A binder at this site had to reconcile two kinds of chemistry: helices studded with arginines, and a largely nonpolar stretch of strand with backbone groups available for hydrogen bonding. The target was a universal stress protein from Bradyrhizobium, possibly a single domain of it, and the binder was an antibody Fv. Every structure and outcome here was computed rather than measured, with binding judged by scoring predicted interfaces.

Target sequence: MIIVAATDFSTRSHRALRQAGLLARSRRAELHLVHVVDEDQPADLVRMEEREAQRVLVEQIGSMPELHDARCYPTVVKGHPFDGILRAAAAVGQISS

Starting heavy and light chains: VH: QVQLVQSGAEVKKPGASVKVSCKASGYTFIDYDMNWVRQATGQGLEWMGGMDPDDGETGYAQKFQGRVTMTTNTAISTAYMELSSLRSEDTAVYYCVRMLDDTIDMIDEERDDPWGQGTLVTVSS VL: QSVLTQPPSASGTPGQRVTISCSGSSSNFGDSEISWYQQLPGTAPKLLIYSNSLRASGVPDRFSGSKSGTSASLAIGGLQSEDEADYYCAAWDDDLFGPGVFGGGTRLTVL

Folding the sequences together gives this model.
């Protein structure tokens, strides 16, 4: 079973991420934590943001017990912010199938 | 299966208080938020407030601030809503609703936000 | 004062596509996620759409949601007689652990 959650790294998302981690643990599900990098930018900026987003995702998973103790995996995708969670979900579903 | 079973119908006089219970089963109680929504006969839905049972934090609609108290007993997976200083316009069906924090987008194939069966509270002299 | 405005009624015939609008202000639609609930006659509501466009468990794909600026829409394609119900939008509020407000509801009649 898979749960896909998108984060923008805001402090307001912390409670929602905690719930996602608790839920994944209770259901014994994989939680794929996704950040979408807006690809409508210069290529050098996109690459830099991808690297930084990956670092921040890993740090966030390590720092929150609810994520650390769950089967939580970081994923950075390029796209439009509203479409990126669907793109990430498709990629994860492709792996599960 | 997930169930939210509410306490039975109540008849109250103006000025009294009512406390409605909502017993949850079929899931880990602290994983979700619990909300309370009411609906007067022939009217729309009115959100009253919500609670995070993990830490007991609450948020109430401005209309009910000062009259409503939402609590839980996590040992028995039960949520409570108490409304004081009742008036005839408080006559409604009161629902508990299990919800998730939607601050982030989350794809969850099991997302359903189950509702309790409703509790009719009638306020009449 | 947060208000979500819906038309009080909508109608269609079987097989048609119907849309139901939900309008707010920048103060209640800015960062808010929109959900949609269906209430069949004599029953408790059920979730149709969450996070603006994601379908709840068991909801057919002929139901779809969208949000743009201060407006959201629920679309029902392939209209069926069992879709006759009341429909409510709701906007999530980070500070309140819940929607914070429901729209006034739209009564859909299937002719």
């Amino acid at each position: 079973m898979i749960i896909v959650a998108a984060t923008d790294f805001s402090t307001r998302s912390h409670r929602a991420l905690r719930q996602a981690g608790l839920l994944a643990r209770s259901r014994r599900a994989e939680l794929h934590l996704v950040h979408v990098v807006d690809e409508d930018q210069p290529a050098d900026l996109v690459r830099m943001e991808e690297r930084e987003a990956q670092r921040v995702l890993v740090e966030q998973i390590g720092s929150m017990p609810e994520l650390h103790d769950a089967r939580c995996y970081p994923t950075v995708v390029k796209g439009h912010p509203f479409d990126g969670i669907l793109r990430a979900a498709a990629a994860v579903g492709q792996i599960s199938s | 299966q997930v169930q939210l079973v509410q306490s039975g119908a109540e008849v109250k006089k103006p000025g009294a208080s009512v406390k409605v219970s909502c017993k949850a089963s079929g899931y880990t109680f602290i994983d979700y938020d619990m909300n309370w929504v009411r609906q007067a006969t022939g009217q729309g839905l009115e959100w009253m407030g919500g609670m995070d049972p993990d830490d007991g934090e609450t948020g109430y609609a401005q209309k009910f601030q000062g009259r409503v108290t939402m609590t839980t007993n996590t040992a028995i997976s039960t949520a409570y809503m108490e409304l004081s200083s009742l008036r005839s316009e408080d006559t409604a069906v009161y629902y508990c609703v299990r919800m998730l924090d939607d601050t982030i987008d989350m794809i969850d194939e099991e997302r359903d936000d189950p509702w309790g069966q409703g509790t009719l509270v009638t306020v009449s002299s | 004062q947060s208000v979500l405005t819906q038309p009080p009624s909508a109608s269609g015939t079987p097989g048609q596509r119907v849309t139901i609008s939900c309008s707010g202000s920048s103060s209640n639609f800015g960062d808010s996620e929109i959900s949609w609930y269906q209430q069949l006659p004599g029953t408790a509501p059920k979730l149709l759409i969450y996070s603006n466009s994601l379908r709840a468990s068991g909801v057919p794909d002929r139901f779809s949601g969208s949000k743009s600026g201060t407006s959201a829409s629920l679309a029902i394609g392939g209209l069926q007689s069992e879709d006759e119900a009341d429909y409510y939008c709701a906007a999530w509020d980070d500070d309140l652990f819940g929607p914070g407000v429901f729209g006034g509801g739209t009564r859909l009649t299937v002719l």

Numbering runs sequentially along each chain. Residues labelled heavy or light, and all replacements, belong to the antibody; the rest belong to the target. Each mutant was made from, and compared with, the best design so far, the incumbent.

The first mutant was heavy Asp54Glu/Asp101Asn/Ile104Leu. The aspartates had formed salt bridges with Arg18 and Arg15 respectively, while the isoleucine lay against Ser13, Ala16 and Leu17. Predicted affinity was lower. Heavy Glu54 kept Arg18 but sat near the like-charged Glu66, heavy Asn101 lost its salt bridge, and heavy Leu104 shifted toward Ala5, Ala6 and Thr7. Any of these could have contributed.

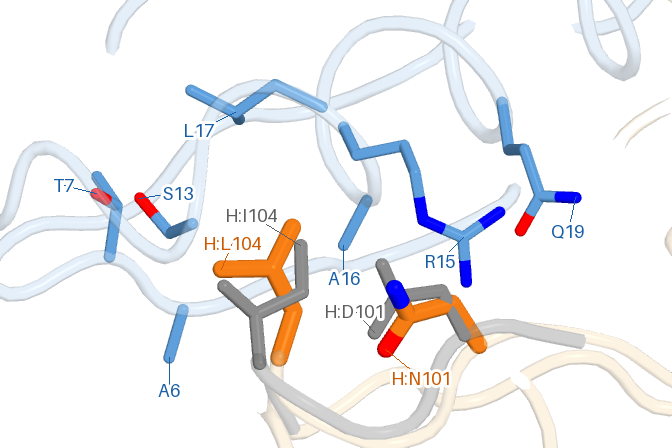
Heavy Ile104Leu and Asp101Asn near target Arg15, Ala16 and Leu17, with old side chains gray, new ones orange and target residues blue. Each close-up shows one of several predicted models, with close polar atoms joined by dashes; the discussion ignores those that don't recur across predictions.

Heavy Asp101Glu lengthened the acid that paired with Arg15, touched Ala16 and made a backbone hydrogen bond to Gln19. It ranked worse. Those contacts survived, but heavy Thr103 lost touch with Arg12, suggesting that the extra methylene disturbed the loop.

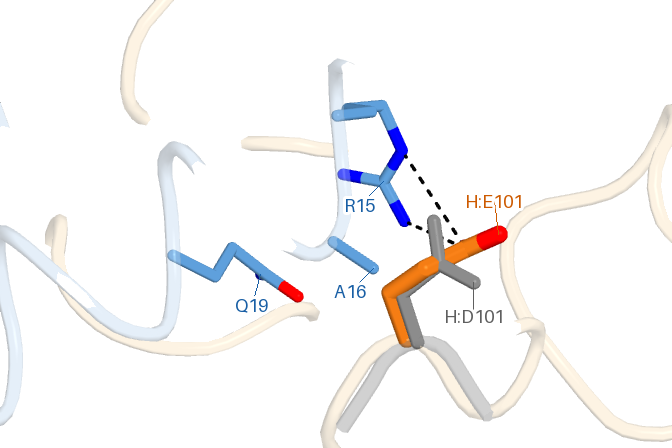
Heavy Asp101Glu with target Arg15, Ala16 and Gln19.

Heavy Thr28Ile/Asp52Glu came with light Leu54Phe. The threonine had hydrogen-bonded to Ser26, the aspartate had bridged Arg15 and Arg18, and the leucine had grazed Leu86. This mutant was far inferior by the score. Heavy Ile28 could only rest against Ser26, heavy Glu52 held Arg18 alone, and light Phe54 met Leu86. Lost polar contacts may have mattered, though no single culprit emerged.

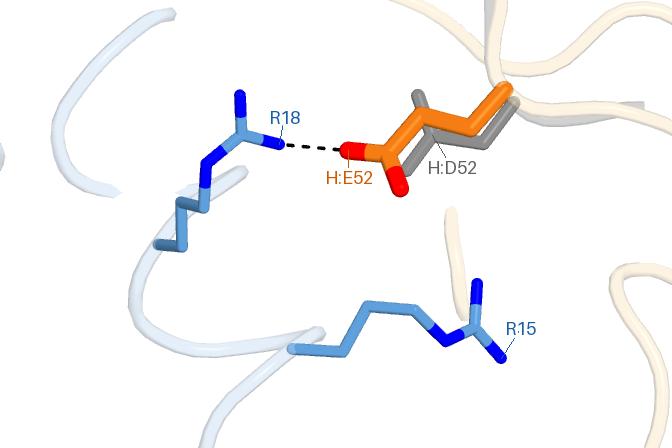
Heavy Asp52Glu with target Arg15 and Arg18.

Heavy Asp54Tyr put an aromatic ring in place of an acid paired with Arg18. Predicted affinity was higher, and the mutant became the incumbent. The tyrosine lay against Arg18 and Leu22 and hydrogen-bonded to Glu66. A neutral ring with a hydroxyl probably suited this mixture of positive, nonpolar and negative neighbours better than a carboxylate did.

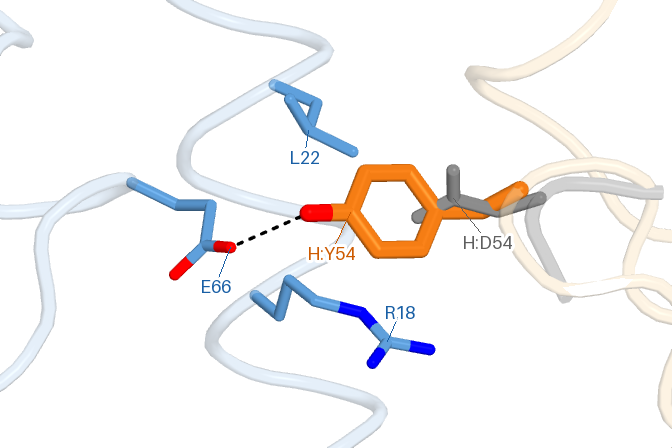
Heavy Asp54Tyr with target Arg18, Leu22 and Glu66.

In heavy Asp31Glu/Asp33Tyr/Thr103Leu, the original residues had respectively contacted Leu22, Leu23 and Ser26; bonded to Arg15 and Gln19; and touched Arg12. The mutant ranked better and took over as incumbent. Heavy Glu31 added a backbone hydrogen bond to Gln19, and heavy Tyr33 rested on Arg15 and Gln19. Heavy Leu103 covered Arg12, Ser13 and Ala16 while pairing backbones with Ala6. The pose shifted, with heavy Asp101 switching from Arg15 to Arg12 and heavy Asp55 gaining Arg15. Broader packing plausibly helped, but the credit belonged to the set.

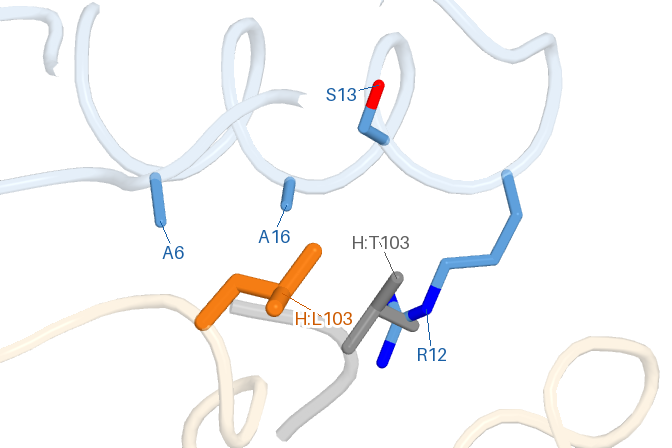
Heavy Thr103Leu with target Ala6, Arg12, Ser13 and Ala16, the old binder laid onto the new pose.

Light Asp94Tyr replaced another salt-bridge partner of Arg12. The ranking hardly moved, so the incumbent stayed. The ring still touched Arg12, although heavy Asp101 and heavy Leu103 lost contact with it. Charge pairing there appeared dispensable.

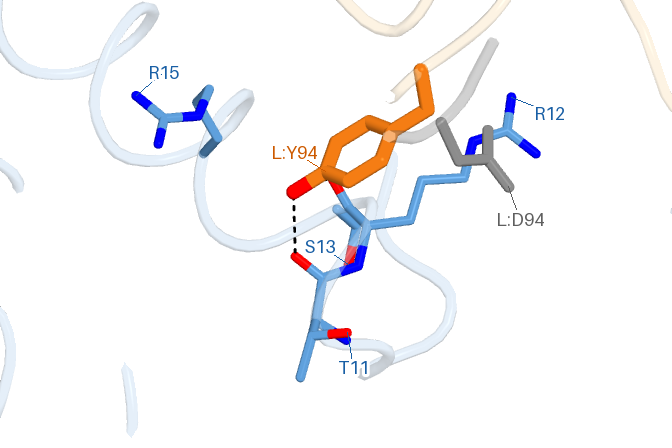
Light Asp94Tyr with target Arg12, Ser13 and Arg15.

Heavy Leu103Phe/Asp105Glu with light Phe97Leu altered the leucine over Arg12, Ser13 and Ala16, an aspartate touching Ile85 and pairing backbones with Val4, and a ring against Arg15. Predicted affinity was about the same. Each new residue kept its predecessor's partners, which may explain the tie, though light Asp94 lost its bridge to Arg12.

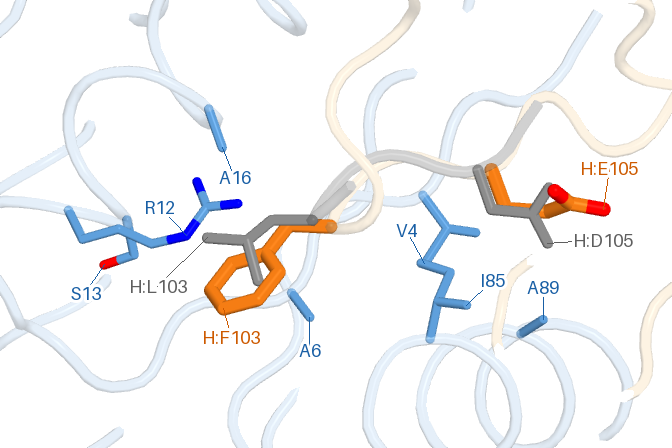
Heavy Leu103Phe and Asp105Glu with target Val4, Ala6, Arg12 and Ile85.

Next came heavy Leu100Ile/Asp105Asn with light Asp94Gly. The leucine had only brushed Gln19 and Leu23, while the aspartates had contacted Val4 and Ile85, and Arg12, respectively. By the score, this was level with the incumbent. Heavy Ile100 settled against Gln19, and heavy Asn105 kept the backbone bond but left Ile85. Light Glu33 took over pairing with Arg12, and heavy Glu31 gained Arg27, perhaps offsetting salt bridges lost at Arg15.

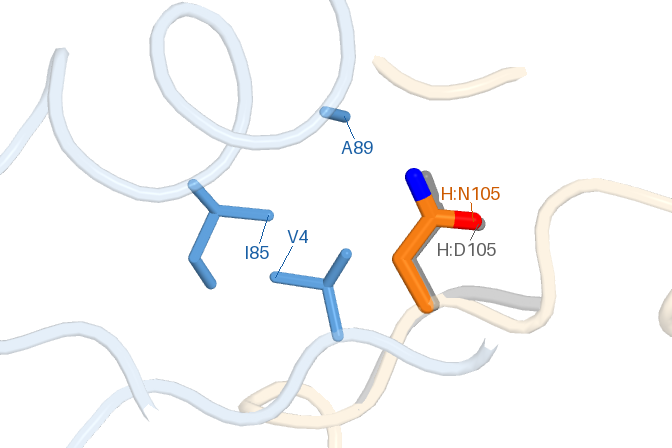
Heavy Asp105Asn with target Val4, Ile85 and Ala89.

Heavy Asp55Tyr/Asp101Thr/Ile104Phe changed an acid bridging Arg15 and Arg18, another bridging Arg12, and an isoleucine against Gln19 and Ala20. Predicted affinity was much lower. Heavy Tyr55 touched Arg18 and bonded to Glu66, and heavy Phe104 reached Ile3, Ala5 and Leu23. However, both acids' salt bridges vanished, as did that between heavy Asp52 and Arg15. The combined loss of charge, or crowding by the phenylalanine, may have outweighed the added packing.

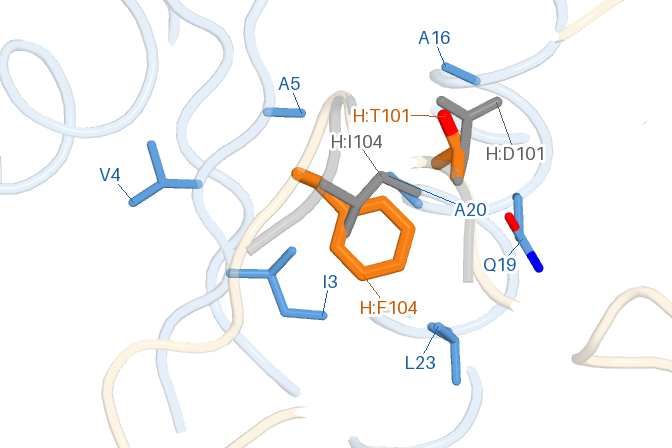
Heavy Ile104Phe and Asp101Thr with target Ile3, Ala5, Gln19, Ala20 and Leu23.

Heavy Leu103Trp enlarged the side chain covering Arg12, Ser13 and Ala16. It ranked about equally. The indole left Ala16 and reached Thr7 and Asp8, with the backbone bond to Ala6 intact. The position seemed to have room for bulk without rewarding it.

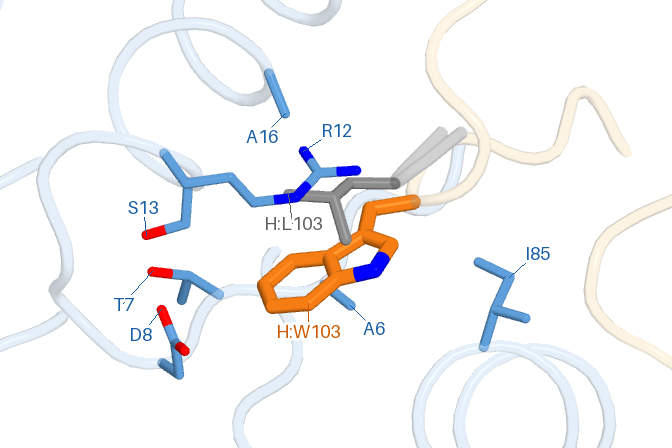
Heavy Leu103Trp with target Ala6, Thr7, Asp8, Arg12 and Ser13.

Heavy Tyr54Lys/Ile107Phe was combined with light Ser53Leu. The tyrosine had engaged Arg18, Leu22 and Glu66; the isoleucine had paired backbones with Ile2 and touched Val4; the serine had skimmed Leu86. The mutant ranked far worse. Its placement could not be predicted reliably, so no new contacts could be read. Lysine beside Arg18 and a bulky ring against the strand were possible causes.

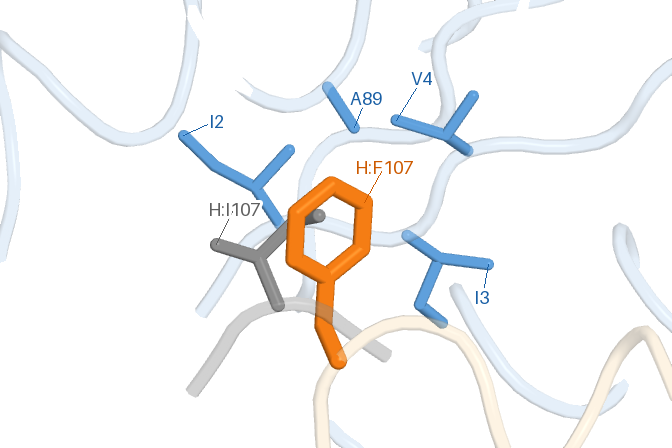
Heavy Ile107Phe with target Ile2, Val4 and Ala89.

Heavy Asp52Tyr removed an acid shared by Arg15 and Arg18. Predicted affinity was essentially unchanged. The ring lay against Gln19, and heavy Asp55 also lost Arg15. New contacts, including a backbone hydrogen bond between light Asp94 and Arg15, may have compensated.

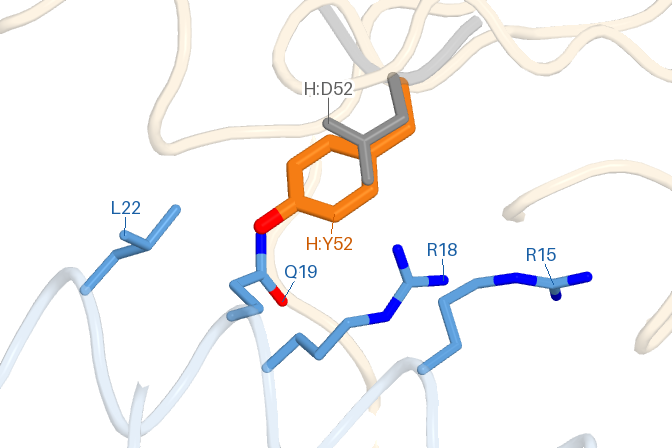
Heavy Asp52Tyr with target Arg15, Arg18 and Gln19.

Light Phe97Leu, now alone, exchanged the ring resting on Arg15 for an aliphatic group. The score did not separate it from the incumbent. Leucine made the same contact, so aromaticity seemed unnecessary.

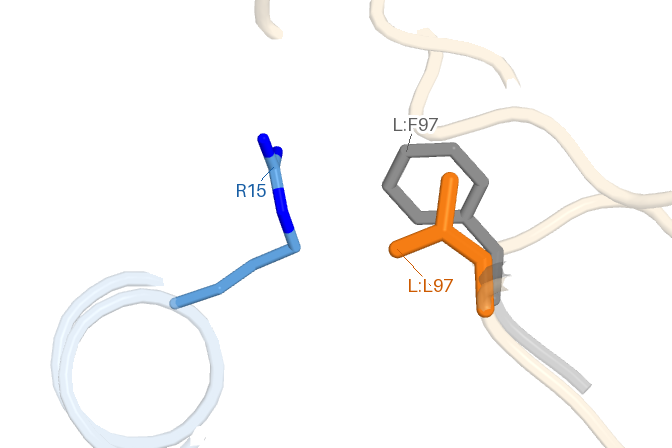
Light Phe97Leu with target Arg15.

Heavy Asp105Ile made a nonpolar residue of the acid that touched Ile85 and paired backbones with Val4. The result was another tie. Isoleucine kept both contacts and added Ala89. Like the glutamate and asparagine variants, it suggested that the main chain mattered most here.

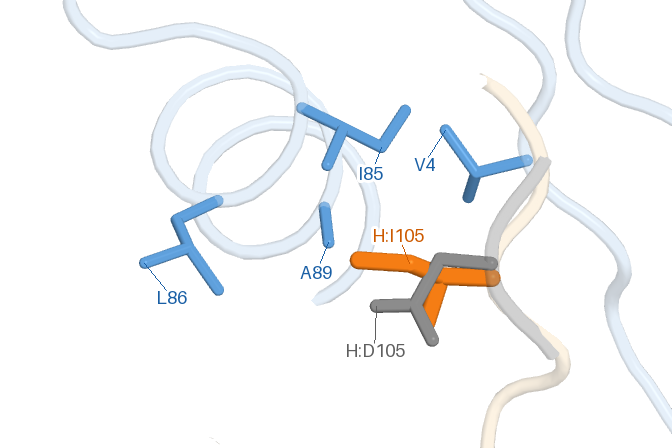
Heavy Asp105Ile with target Val4, Ile85 and Ala89.

Heavy Met99Ile/Leu100Gly/Ile107Leu changed two residues that scarcely reached Gln19, along with the isoleucine on Ile2 and Val4. Predicted affinity held steady. The first two remained peripheral, while heavy Leu107 extended to Ala89 and Val92. Its preserved backbone bond to Ile2 may explain the tolerance.

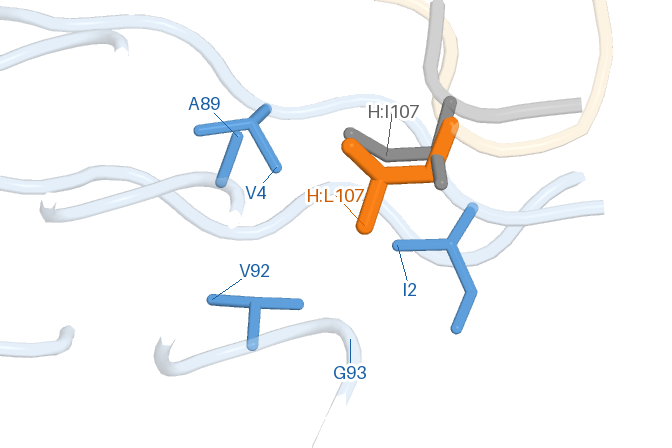
Heavy Ile107Leu with target Ile2, Val4, Ala89 and Val92.

Heavy Ile104Val trimmed the side chain against Gln19 and Ala20. It ranked neither better nor worse. Valine kept Ala20 and traded Gln19 for Ala16, apparently an even exchange.

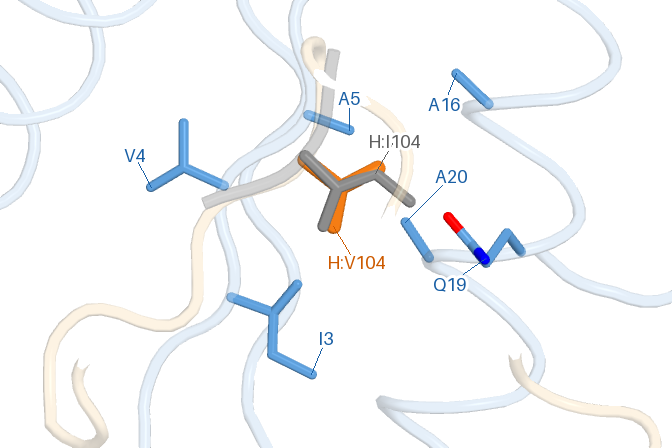
Heavy Ile104Val with target Ala16, Gln19 and Ala20.

Heavy Asp55Glu extended an acid bridging Arg15 and Arg18. The mutant was comparable by the score. Glutamate kept only Arg18 and approached Glu66, while several other contacts with Arg15 loosened. Light Asp94 gained a backbone bond to that arginine, but the contacts did not clearly explain the absence of a penalty.

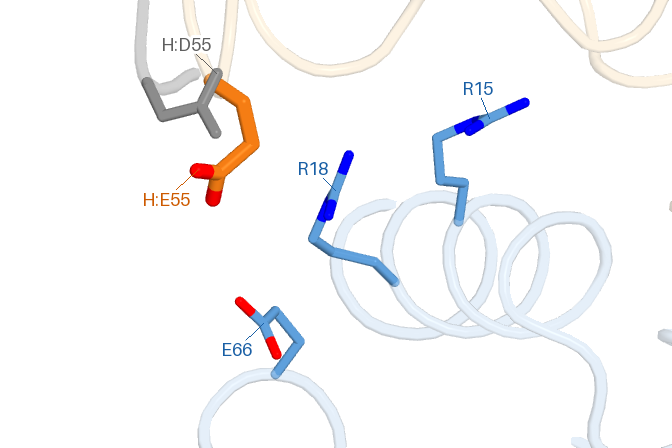
Heavy Asp55Glu with target Arg15, Arg18 and Glu66.

Heavy Ile30Tyr/Tyr33Trp/Asp52Glu replaced a residue grazing Leu22, the ring on Arg15 and Gln19, and an acid bridging Arg15 and Arg18. Predicted affinity again matched the incumbent's. Heavy Tyr30 stayed marginal, heavy Trp33 kept the ring's partners, and heavy Glu52 held only Arg18. Heavy Tyr54 lost Arg18 and its bond to Glu66, possibly balanced by new contacts with Gln19. The tie made Asp52Glu alone a less likely cause of the earlier steep drop.

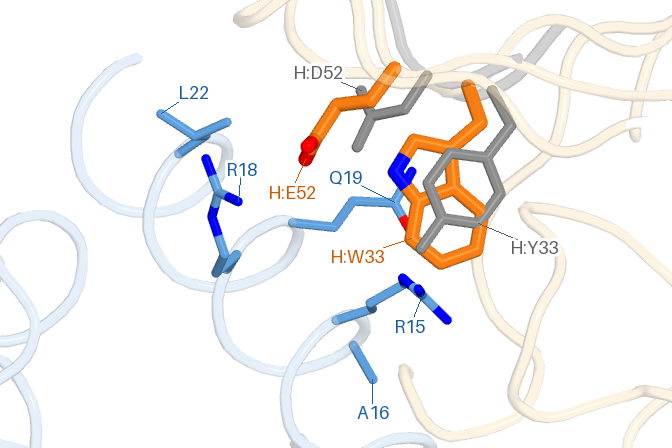
Heavy Tyr33Trp and Asp52Glu with target Arg15, Arg18 and Gln19.

The best design overall therefore carried heavy Asp31Glu/Asp33Tyr/Asp54Tyr/Thr103Leu, with the light chain unchanged. It ranked better than the start, and its interface was predicted with confidence.

Final heavy and light chains: VH: QVQLVQSGAEVKKPGASVKVSCKASGYTFIEYYMNWVRQATGQGLEWMGGMDPYDGETGYAQKFQGRVTMTTNTAISTAYMELSSLRSEDTAVYYCVRMLDDLIDMIDEERDDPWGQGTLVTVSS VL: QSVLTQPPSASGTPGQRVTISCSGSSSNFGDSEISWYQQLPGTAPKLLIYSNSLRASGVPDRFSGSKSGTSASLAIGGLQSEDEADYYCAAWDDDLFGPGVFGGGTRLTVL

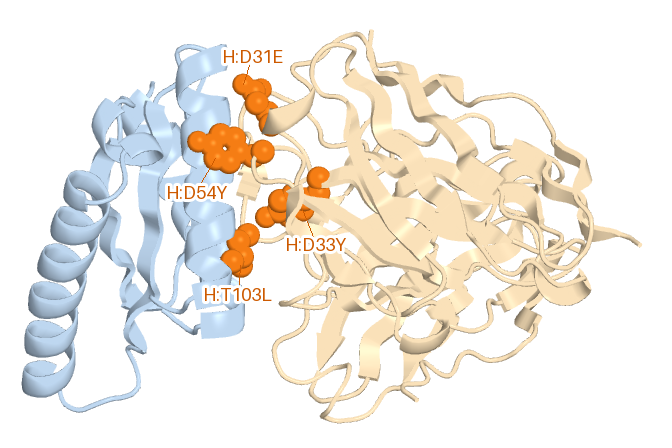
The whole final complex, with the target pale blue, the binder pale orange and side chains that differ from the start as orange spheres.

For this target, the predictions favored a heavy CDR3 running along the strand, with heavy positions 103, 105 and 107 pairing backbones with Ala6, Val4 and Ile2. Leucine or a larger hydrophobe suited heavy 103, modest aliphatic residues suited heavy 104 and 107, and heavy 105 was permissive. Along the helix, they favored tyrosine at heavy 54, among Arg18, Leu22 and Glu66, and, as part of a set, glutamate at heavy 31 and an aromatic ring at heavy 33. Acids at heavy 52, 55, 101 and 109 and light 94 met the arginines, with aspartate preferred over glutamate at heavy 101 in the earlier pose.

Individual salt bridges were often expendable, but the predictions argued against stripping acids from heavy 55 and 101 together. They also suggested caution with lysine at heavy 54 and phenylalanine at heavy 104 or 107, although each appeared only in combinations. Simply adding contacts did not reliably raise predicted affinity.